Nanobody mutations at the surface of a four helix bundle protein from Cytophagales

The surface that the nanobody covers on its target, a four helix bundle protein from Cytophagales, is mostly helical. It brings together residues near both ends of the chain with a short central loop and its flanking helices, and it mixes charged, polar and hydrophobic side chains.

Target sequence: MPNYSNLQEKAINFAIQIKDLNHLLKFKKEFVIADQIFRSSTSVGANIWEAKYSESRNDLIHKYAISLKEINETLFWLDLLFKSQVISLEQYQILFEKGEEILKILITIIKKLKGI

Starting nanobody sequence: QVQLQESGGGLVQAGSSLRLACAATGSISTIFLMGWYRQAPGKQRGMVAIIYGRGSTEYADSVKGRFTISRDNAKNTVYLQMNSLKPEDTATYYCHAFAEVYDGSSFDVGDYWGQGTQVTVSS

This is the structural model for those sequences.
């Protein structure tokens, strides 16, 4: 479906995949982790979205830093779900790879903004 | 591929005005900020003005009150209105953008620079 176009699109698509996973987790009665991973994954995209409307270089760095923190948290929840046998290796690999891609991009952006 | 195209430079007398323009074209998905930098011979490149996505601005102390940066988001173009020009404003002026680019096969985020336009202010 969508071709890769920008970081925002990647973040939205990732959150949609987590939303689909969230429905499965709630069916399996993993309510606490389902809520946590949904909150963290949607926050990634929300802060990337807000970065477009930053008021300063420091504000821009701050917004991306929040997204970086949230993607790291999301990856932690994925790892927990896999190691506690709630999700399959296949589900884990797909989602973790997508999340790592976003993580690496955020790290690169933050480094470039700080390394002026 | 991203290109920043500057225009509007030239030779003017002290006290005159110039308006620089910079159009950003190519495979740009998002521009986070744009700005102008300048470099005189033998000097380091320095910030002149920045405009952010929400429209807030930042200026070097040496140009405050004389220069105004503005942006046309529909055209991905940034302008620098330079009033009350002084010989010390003589420099090559470079357009800068911090932007996300994607051309369907490659992705990048980073700093993009124009080739520069010369501004010379005679006394």
């Amino acid at each position: 479906m969508p071709n890769y176009s920008n970081l925002q699109e990647k973040a939205i698509n990732f959150a949609i995949q987590i939303k689909d996973l969230n429905h499965l987790l709630k069916f399996k009665k993993e309510f606490v982790i389902a809520d946590q991973i949904f909150r963290s994954s949607t926050s990634v995209g929300a802060n990337i979205w807000e970065a477009k409307y930053s008021e300063s270089r420091n504000d821009l760095i701050h917004k991306y830093a929040i997204s970086l923190k949230e993607i790291n948290e999301t990856l932690f929840w994925l790892d927990l779900l896999f190691k506690s046998q709630v999700i399959s290796l296949e589900q884990y690999q797909i989602l973790f790879e997508k999340g790592e891609e976003i993580l690496k991009i955020l790290i690169t952006i933050i480094k470039k903004l700080k390394g002026i | 591929q991203v290109q920043l195209q500057e225009s509007g430079g030239g030779l003017v007398q002290a006290g005159s005005s110039l308006r620089l323009a910079c159009a950003a074209t190519g495979s740009i998905s998002t521009i986070f900020l744009m700005g102008w930098y300048r470099q005189a011979p033998g000097k380091q490149r320095g910030m002149v003005a920045i405009i952010y996505g929400r429209g807030s601005t930042e200026y070097a102390d040496s140009v405050k009150g004389r220069f105004t940066i503005s942006r046309d988001n529909a055209k991905n173009t940034v302008y620098l209105q330079m009033n009350s020009l002084k010989p010390e404003d003589t420099a090559t002026y470079y357009c800068h953008a911090f932007a996300e680019v994607y051309d369907g096969s490659s992705f990048d985020v980073g700093d993009y620079w124009g080739q520069g336009t010369q501004v010379t202010v005679s006394s």

All structures, and all judgments of whether a mutation strengthens, weakens or maintains binding, are computed rather than measured. Residues are numbered sequentially along each chain, not by an antibody scheme. Each candidate is made from and compared with the reference, the best design so far. The first reference is the starting nanobody, which cannot be placed reliably on the target.

(1) R54Y replaces a CDR2 arginine, whose contacts are unknown, with tyrosine. Predicted affinity is lower. The candidate also lacks a reliable placement, so no contact explains the result.

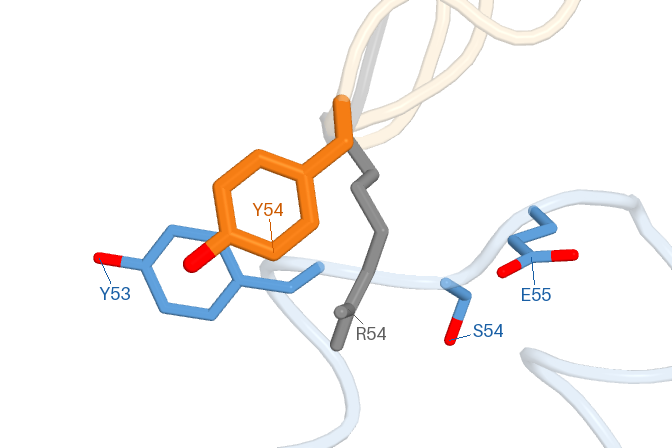
R54Y near target Y53, S54 and E55, with the old side chain gray, the new one orange and target residues blue. Throughout, dashed lines are the polar contacts of just the one model drawn; the text goes by what most predictions agree on, which may be fewer bonds.

(2) V109L lengthens a hydrophobic CDR3 side chain that has no assigned partner. The candidate has lower predicted affinity. Its position on the target remains uncertain, as does the cause.

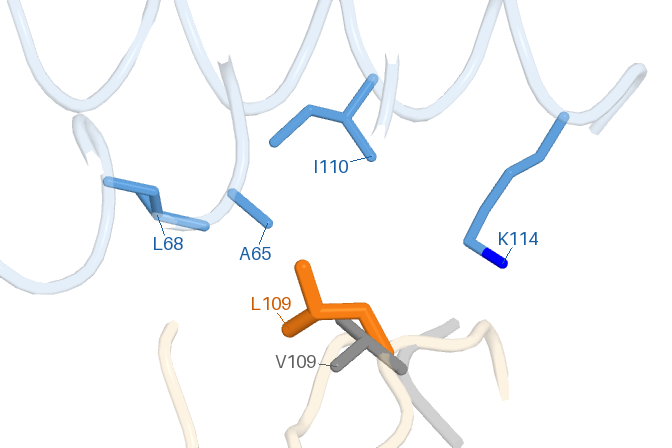
V109L with target A65, L68, I110 and K114, the old binder overlaid on the new pose.

(3) Y52N exchanges a CDR2 aromatic ring, also without known contacts, for a small amide. Predicted affinity comes out lower. Loss of packing surface is possible, but there is no dependable complex to check.

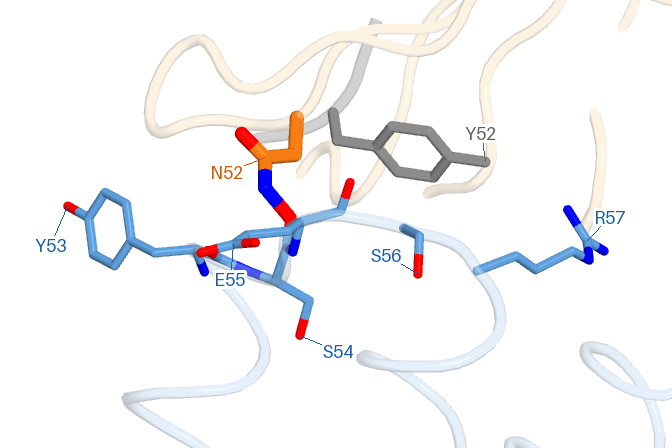
Y52N beside target residues Y53 to R57.

(4) E100T removes a negative charge from CDR3, at a position whose partners are undefined. This lowers predicted affinity. The binding mode stays unresolved and offers no explanation.

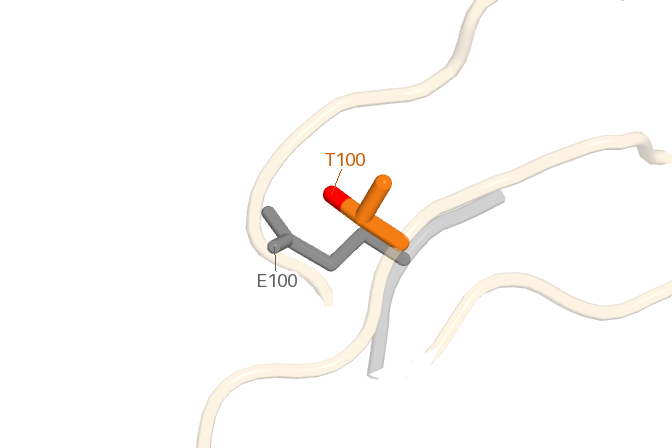
E100T with the old binder overlaid on the new pose and no target residue near enough to draw.

(5) S29A/H96K removes a CDR1 hydroxyl and puts lysine at the base of CDR3; neither original residue has established contacts. The pair gives lower predicted affinity. No clear complex emerges, and the two effects cannot be separated.

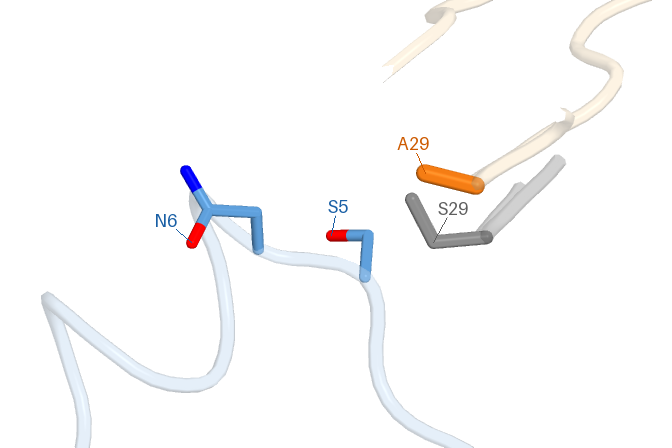
S29A near target S5 and N6.

(6) L33E turns a CDR1 leucine with no known partner into glutamate. Predicted affinity is higher, and the candidate becomes the reference. The nanobody now takes a defined position, with its E33 forming a salt bridge to target R57. This charge pair probably helps to fix its orientation.

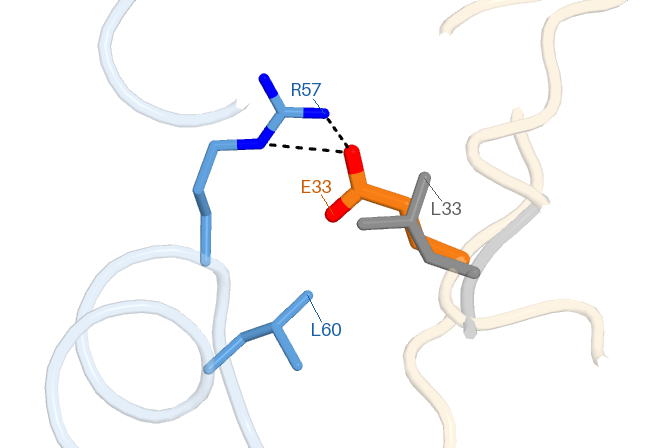
L33E with target R57 and L60.

(7) G110R puts arginine in place of a CDR3 glycine that grazes target K112. The result is much lower predicted affinity, and the placement becomes unreliable. A long, positive side chain may crowd or repel the target lysine.

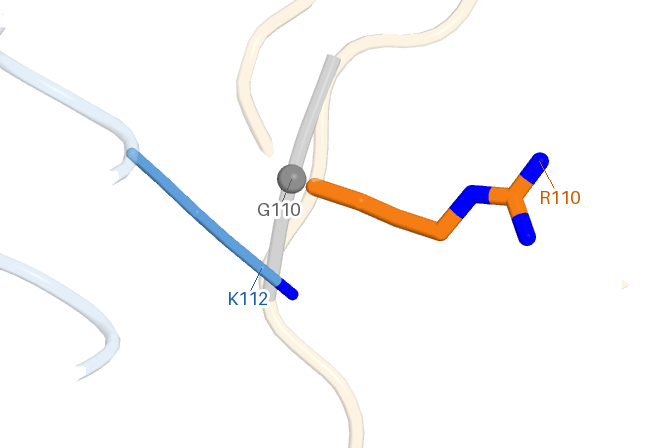
G110R beside target K112.

(8) I28K introduces a charge at a CDR1 isoleucine that makes no consistent target contact. Predicted affinity is lower, and the complex is no longer well defined. Direct contacts do not explain this; the isoleucine may support the shape of its own loop.

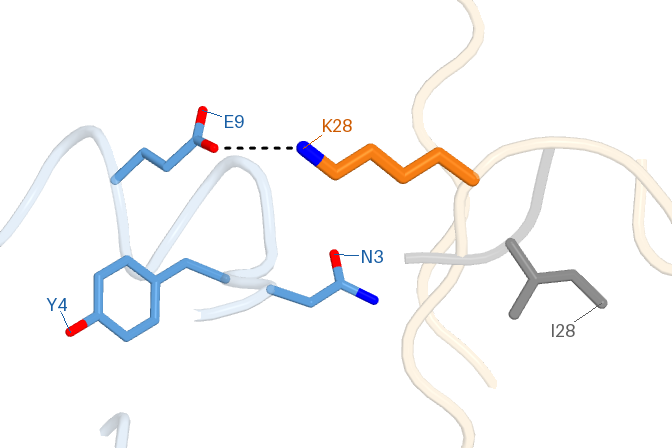
I28K with target N3, Y4 and E9.

(9) D111W substitutes tryptophan for a CDR3 aspartate that forms a salt bridge with target R57. Predicted affinity is much higher, and the mutation joins L33E in the reference. The tryptophan lies against target R57, K112 and L113 and hydrogen bonds to the K112 backbone. Elsewhere, binder R54 gains a salt bridge to target E55, and binder F98 meets target I109. The large ring probably gains more from covering leucine and the aliphatic stems of arginine and lysine than aspartate gains from a charge that binder E33 already pairs with.

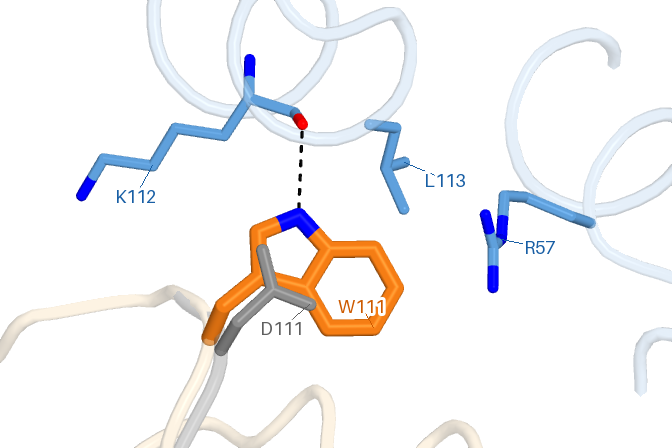
D111W with target R57, K112 and L113.

(10) S105G/W111D removes a CDR3 serine side chain that brushes target Y4 and the tryptophan that covers target R57, K112 and L113. Together they give much lower predicted affinity. Binder G105 has no lasting contact, D111 recovers the salt bridge to target R57, and binder S56 loses contact with target E55. Given candidate 9, the missing tryptophan is the likely main cause.

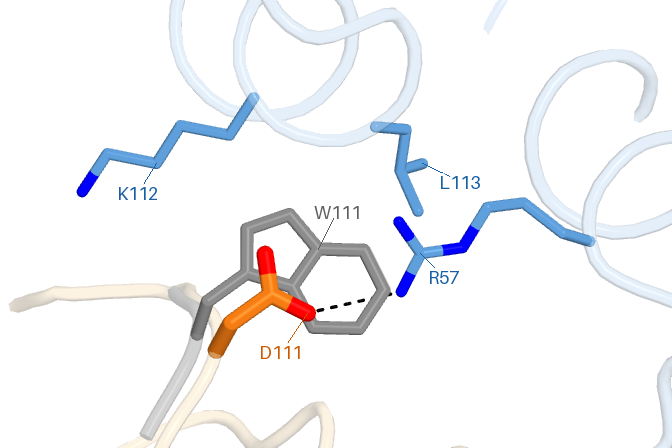
W111D with target R57, K112 and L113.

(11) Y52N is now made in a reference where the tyrosine rests on target E55, S56 and R57. Predicted affinity is much lower, with no trustworthy placement. Asparagine is probably too small to cover this stretch, which also fits candidate 3.

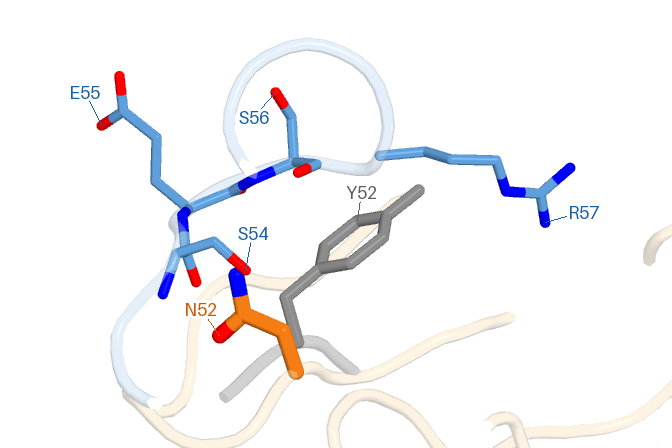
Y52N overlaid on the earlier design's pose, with target S54, E55, S56 and R57.

(12) R54F/Y102K alters two loops. Binder R54 lies against target Y53 and E55, pairs with the E55 charge and shares a backbone hydrogen bond with target S54, while binder Y102 contacts target Y4. This candidate has much lower predicted affinity and cannot be positioned with confidence. Losing either the arginine's polar contacts or the tyrosine's packing could be responsible.

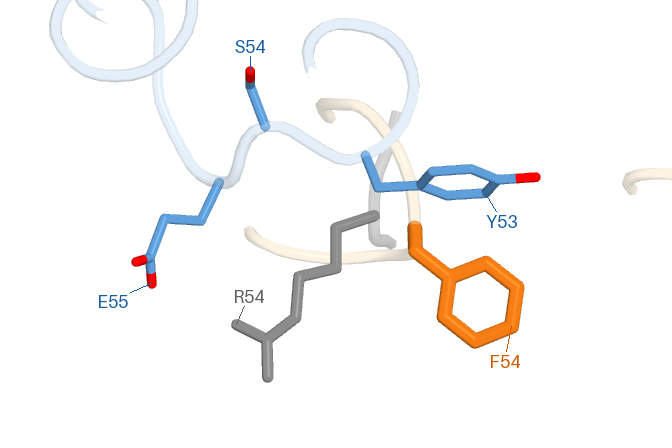
R54F with target Y53, S54 and E55.

(13) E100Q converts a glutamate that rests against target N6 into its neutral amide. Predicted affinity is much lower, and the binding mode becomes uncertain. The packing contact alone does not explain this. Because glutamine is similar in size, and threonine also fares worse in candidate 4, the carboxylate itself probably matters.

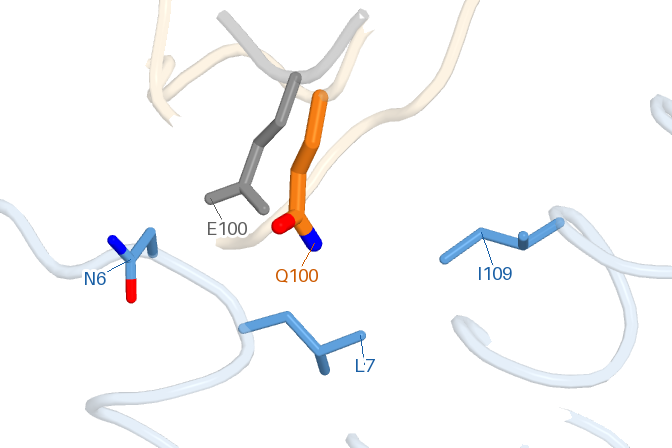
E100Q overlaid on the earlier design's pose, with target N6, L7 and I109.

(14) V109I/G110S enlarges two CDR3 neighbours. Binder V109 contacts target I109 and hydrogen bonds through its backbone to target K112, which binder G110 only skims. The pair yields higher predicted affinity and is carried into the reference. The isoleucine keeps both interactions and also reaches target L7, while the serine sits against target K112. Closer packing is the likely reason, though neither mutation can be credited alone.

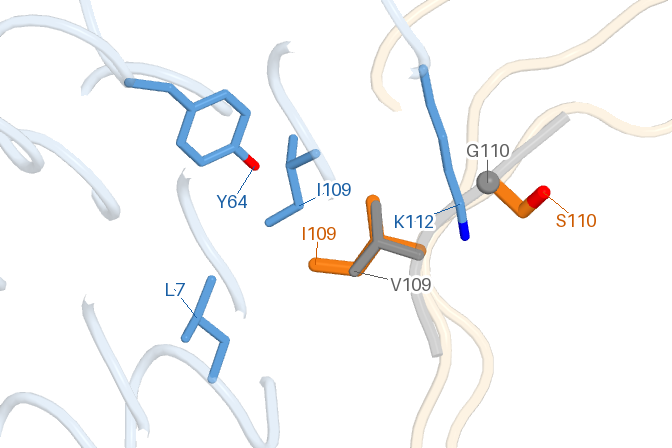
V109I/G110S with target L7, Y64, I109 and K112.

(15) R54W/D108Y replaces two charged residues with aromatics. In this reference, binder R54 touches target Y53 and E55 and hydrogen bonds to the backbones of target Y53 and S54; binder D108 forms a salt bridge with target K112. Predicted affinity is much lower, and no dependable complex results. Lost polar contacts or added bulk at either site may account for it.

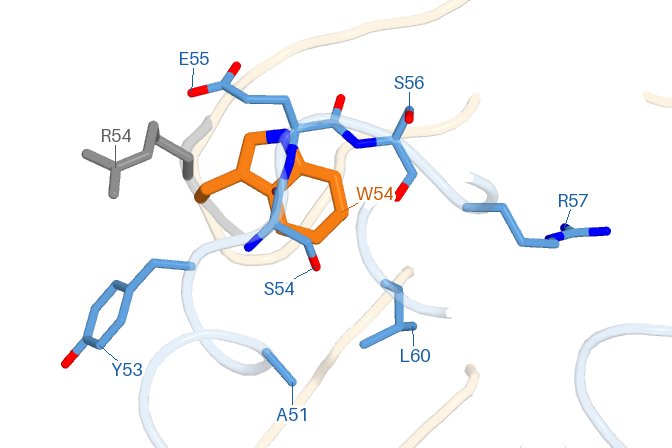
R54W overlaid on the earlier design's pose, with target residues including Y53, S54 and E55.

(16) E100S/F107T shortens two CDR3 side chains. Binder E100 hydrogen bonds to target S5 and the backbone of target N6 and L7, while binder F107 lies against target N6, L7, K10 and I105. Much lower predicted affinity follows, along with an unresolved placement. A carboxylate suits the exposed backbone amides at the start of a helix, so its loss may contribute, as may removal of the ring.

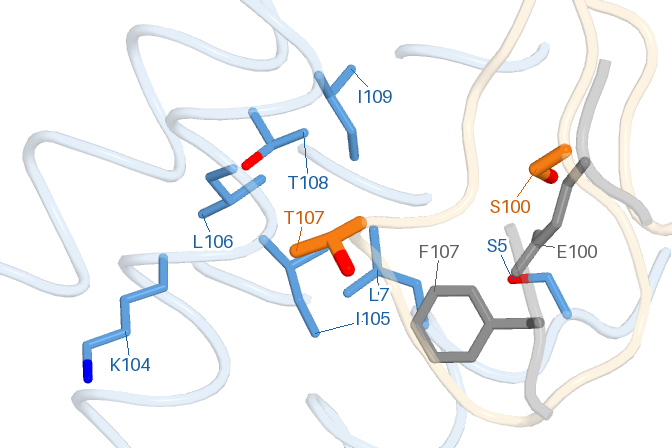
E100S/F107T overlaid on the earlier design's pose, with target residues including S5, L7, I105 and I109.

(17) S105L places leucine at a CDR3 serine that now has no persistent target contact. Predicted affinity is essentially unchanged, and the reference is kept. The leucine reaches target Y4, but this contact is probably too peripheral to add much.

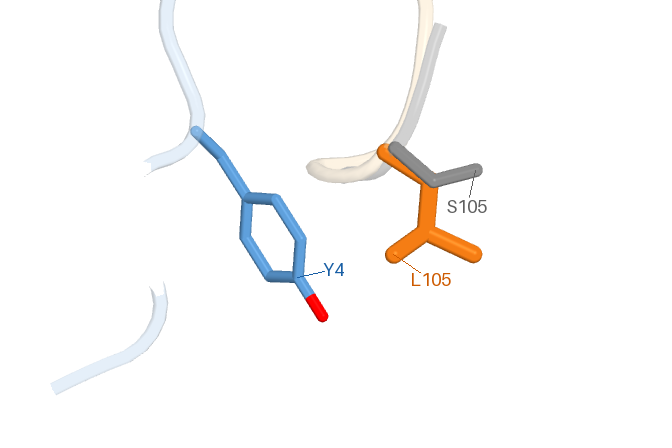
S105L beside target Y4.

(18) F98I swaps a CDR3 ring that contacts target L60, I109 and L113 for a smaller, branched side chain. Predicted affinity is much lower. The isoleucine touches target R57 and L113 only, and binder S56, F107 and I109 lose their contacts with target E55, K10 and L7, respectively. The ring appears to fill a hydrophobic patch and thereby seat the surrounding interface.

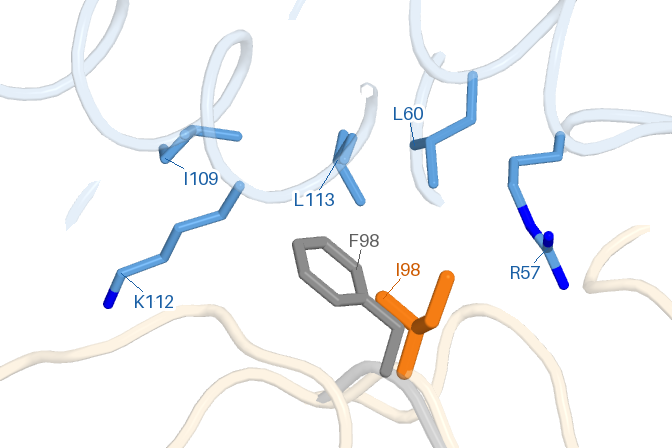
F98I with target R57, L60, I109, K112 and L113.

(19) F107N puts an amide in place of the ring that spans target N6, L7, K10 and I105. The candidate shows lower predicted affinity. Asparagine still touches target N6 and adds a hydrogen bond to the target S5 backbone, which apparently does not make up for the lost hydrophobic packing.

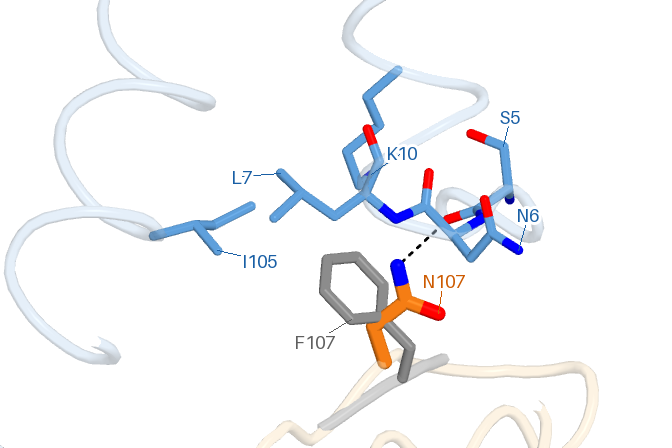
F107N with target S5, N6, L7, K10 and I105.

The best design overall is candidate 14, which carries L33E/V109I/G110S/D111W. Its predicted affinity is much higher than that of the starting nanobody, and its interface is modelled with confidence.

Final sequence: QVQLQESGGGLVQAGSSLRLACAATGSISTIFEMGWYRQAPGKQRGMVAIIYGRGSTEYADSVKGRFTISRDNAKNTVYLQMNSLKPEDTATYYCHAFAEVYDGSSFDISWYWGQGTQVTVSS

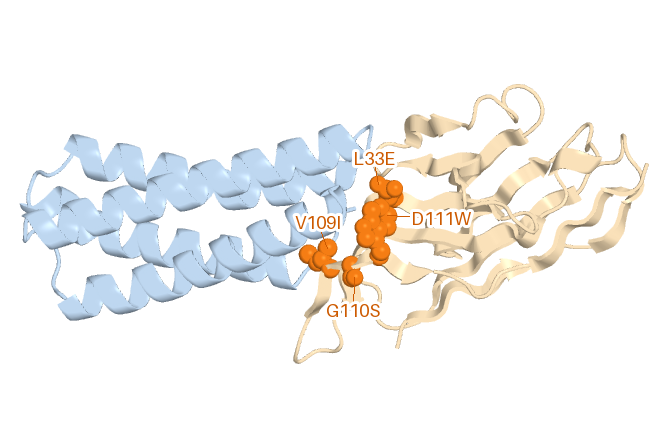
The whole final complex, with the target pale blue, the binder pale orange and the side chains that differ from the start as orange spheres.

Against this target, the predictions favor large hydrophobic CDR3 side chains on the helices. Binder F98 covers target L60, I109 and L113; binder W111 covers target R57, K112 and L113; and binder F107 covers target L7 and I105. Isoleucine and serine at binder positions 109 and 110 are favored as a pair, and tyrosine at binder position 52 suits target E55 to R57.

Around this packing, the predictions favor glutamate at binder position 33, facing target R57, and at position 100, facing the helix start at target S5 to L7. Binder R54 at the central loop and binder D108 beside target K112 add modelled polar contacts, although their separate contributions to this interface are not isolated. Changes to avoid are shrinking the binder's aromatics at 52, 98, 107 or 111, neutralizing E100, and introducing arginine at 110 or lysine at 28. Every candidate with an aromatic residue at binder position 54 also has lower predicted affinity.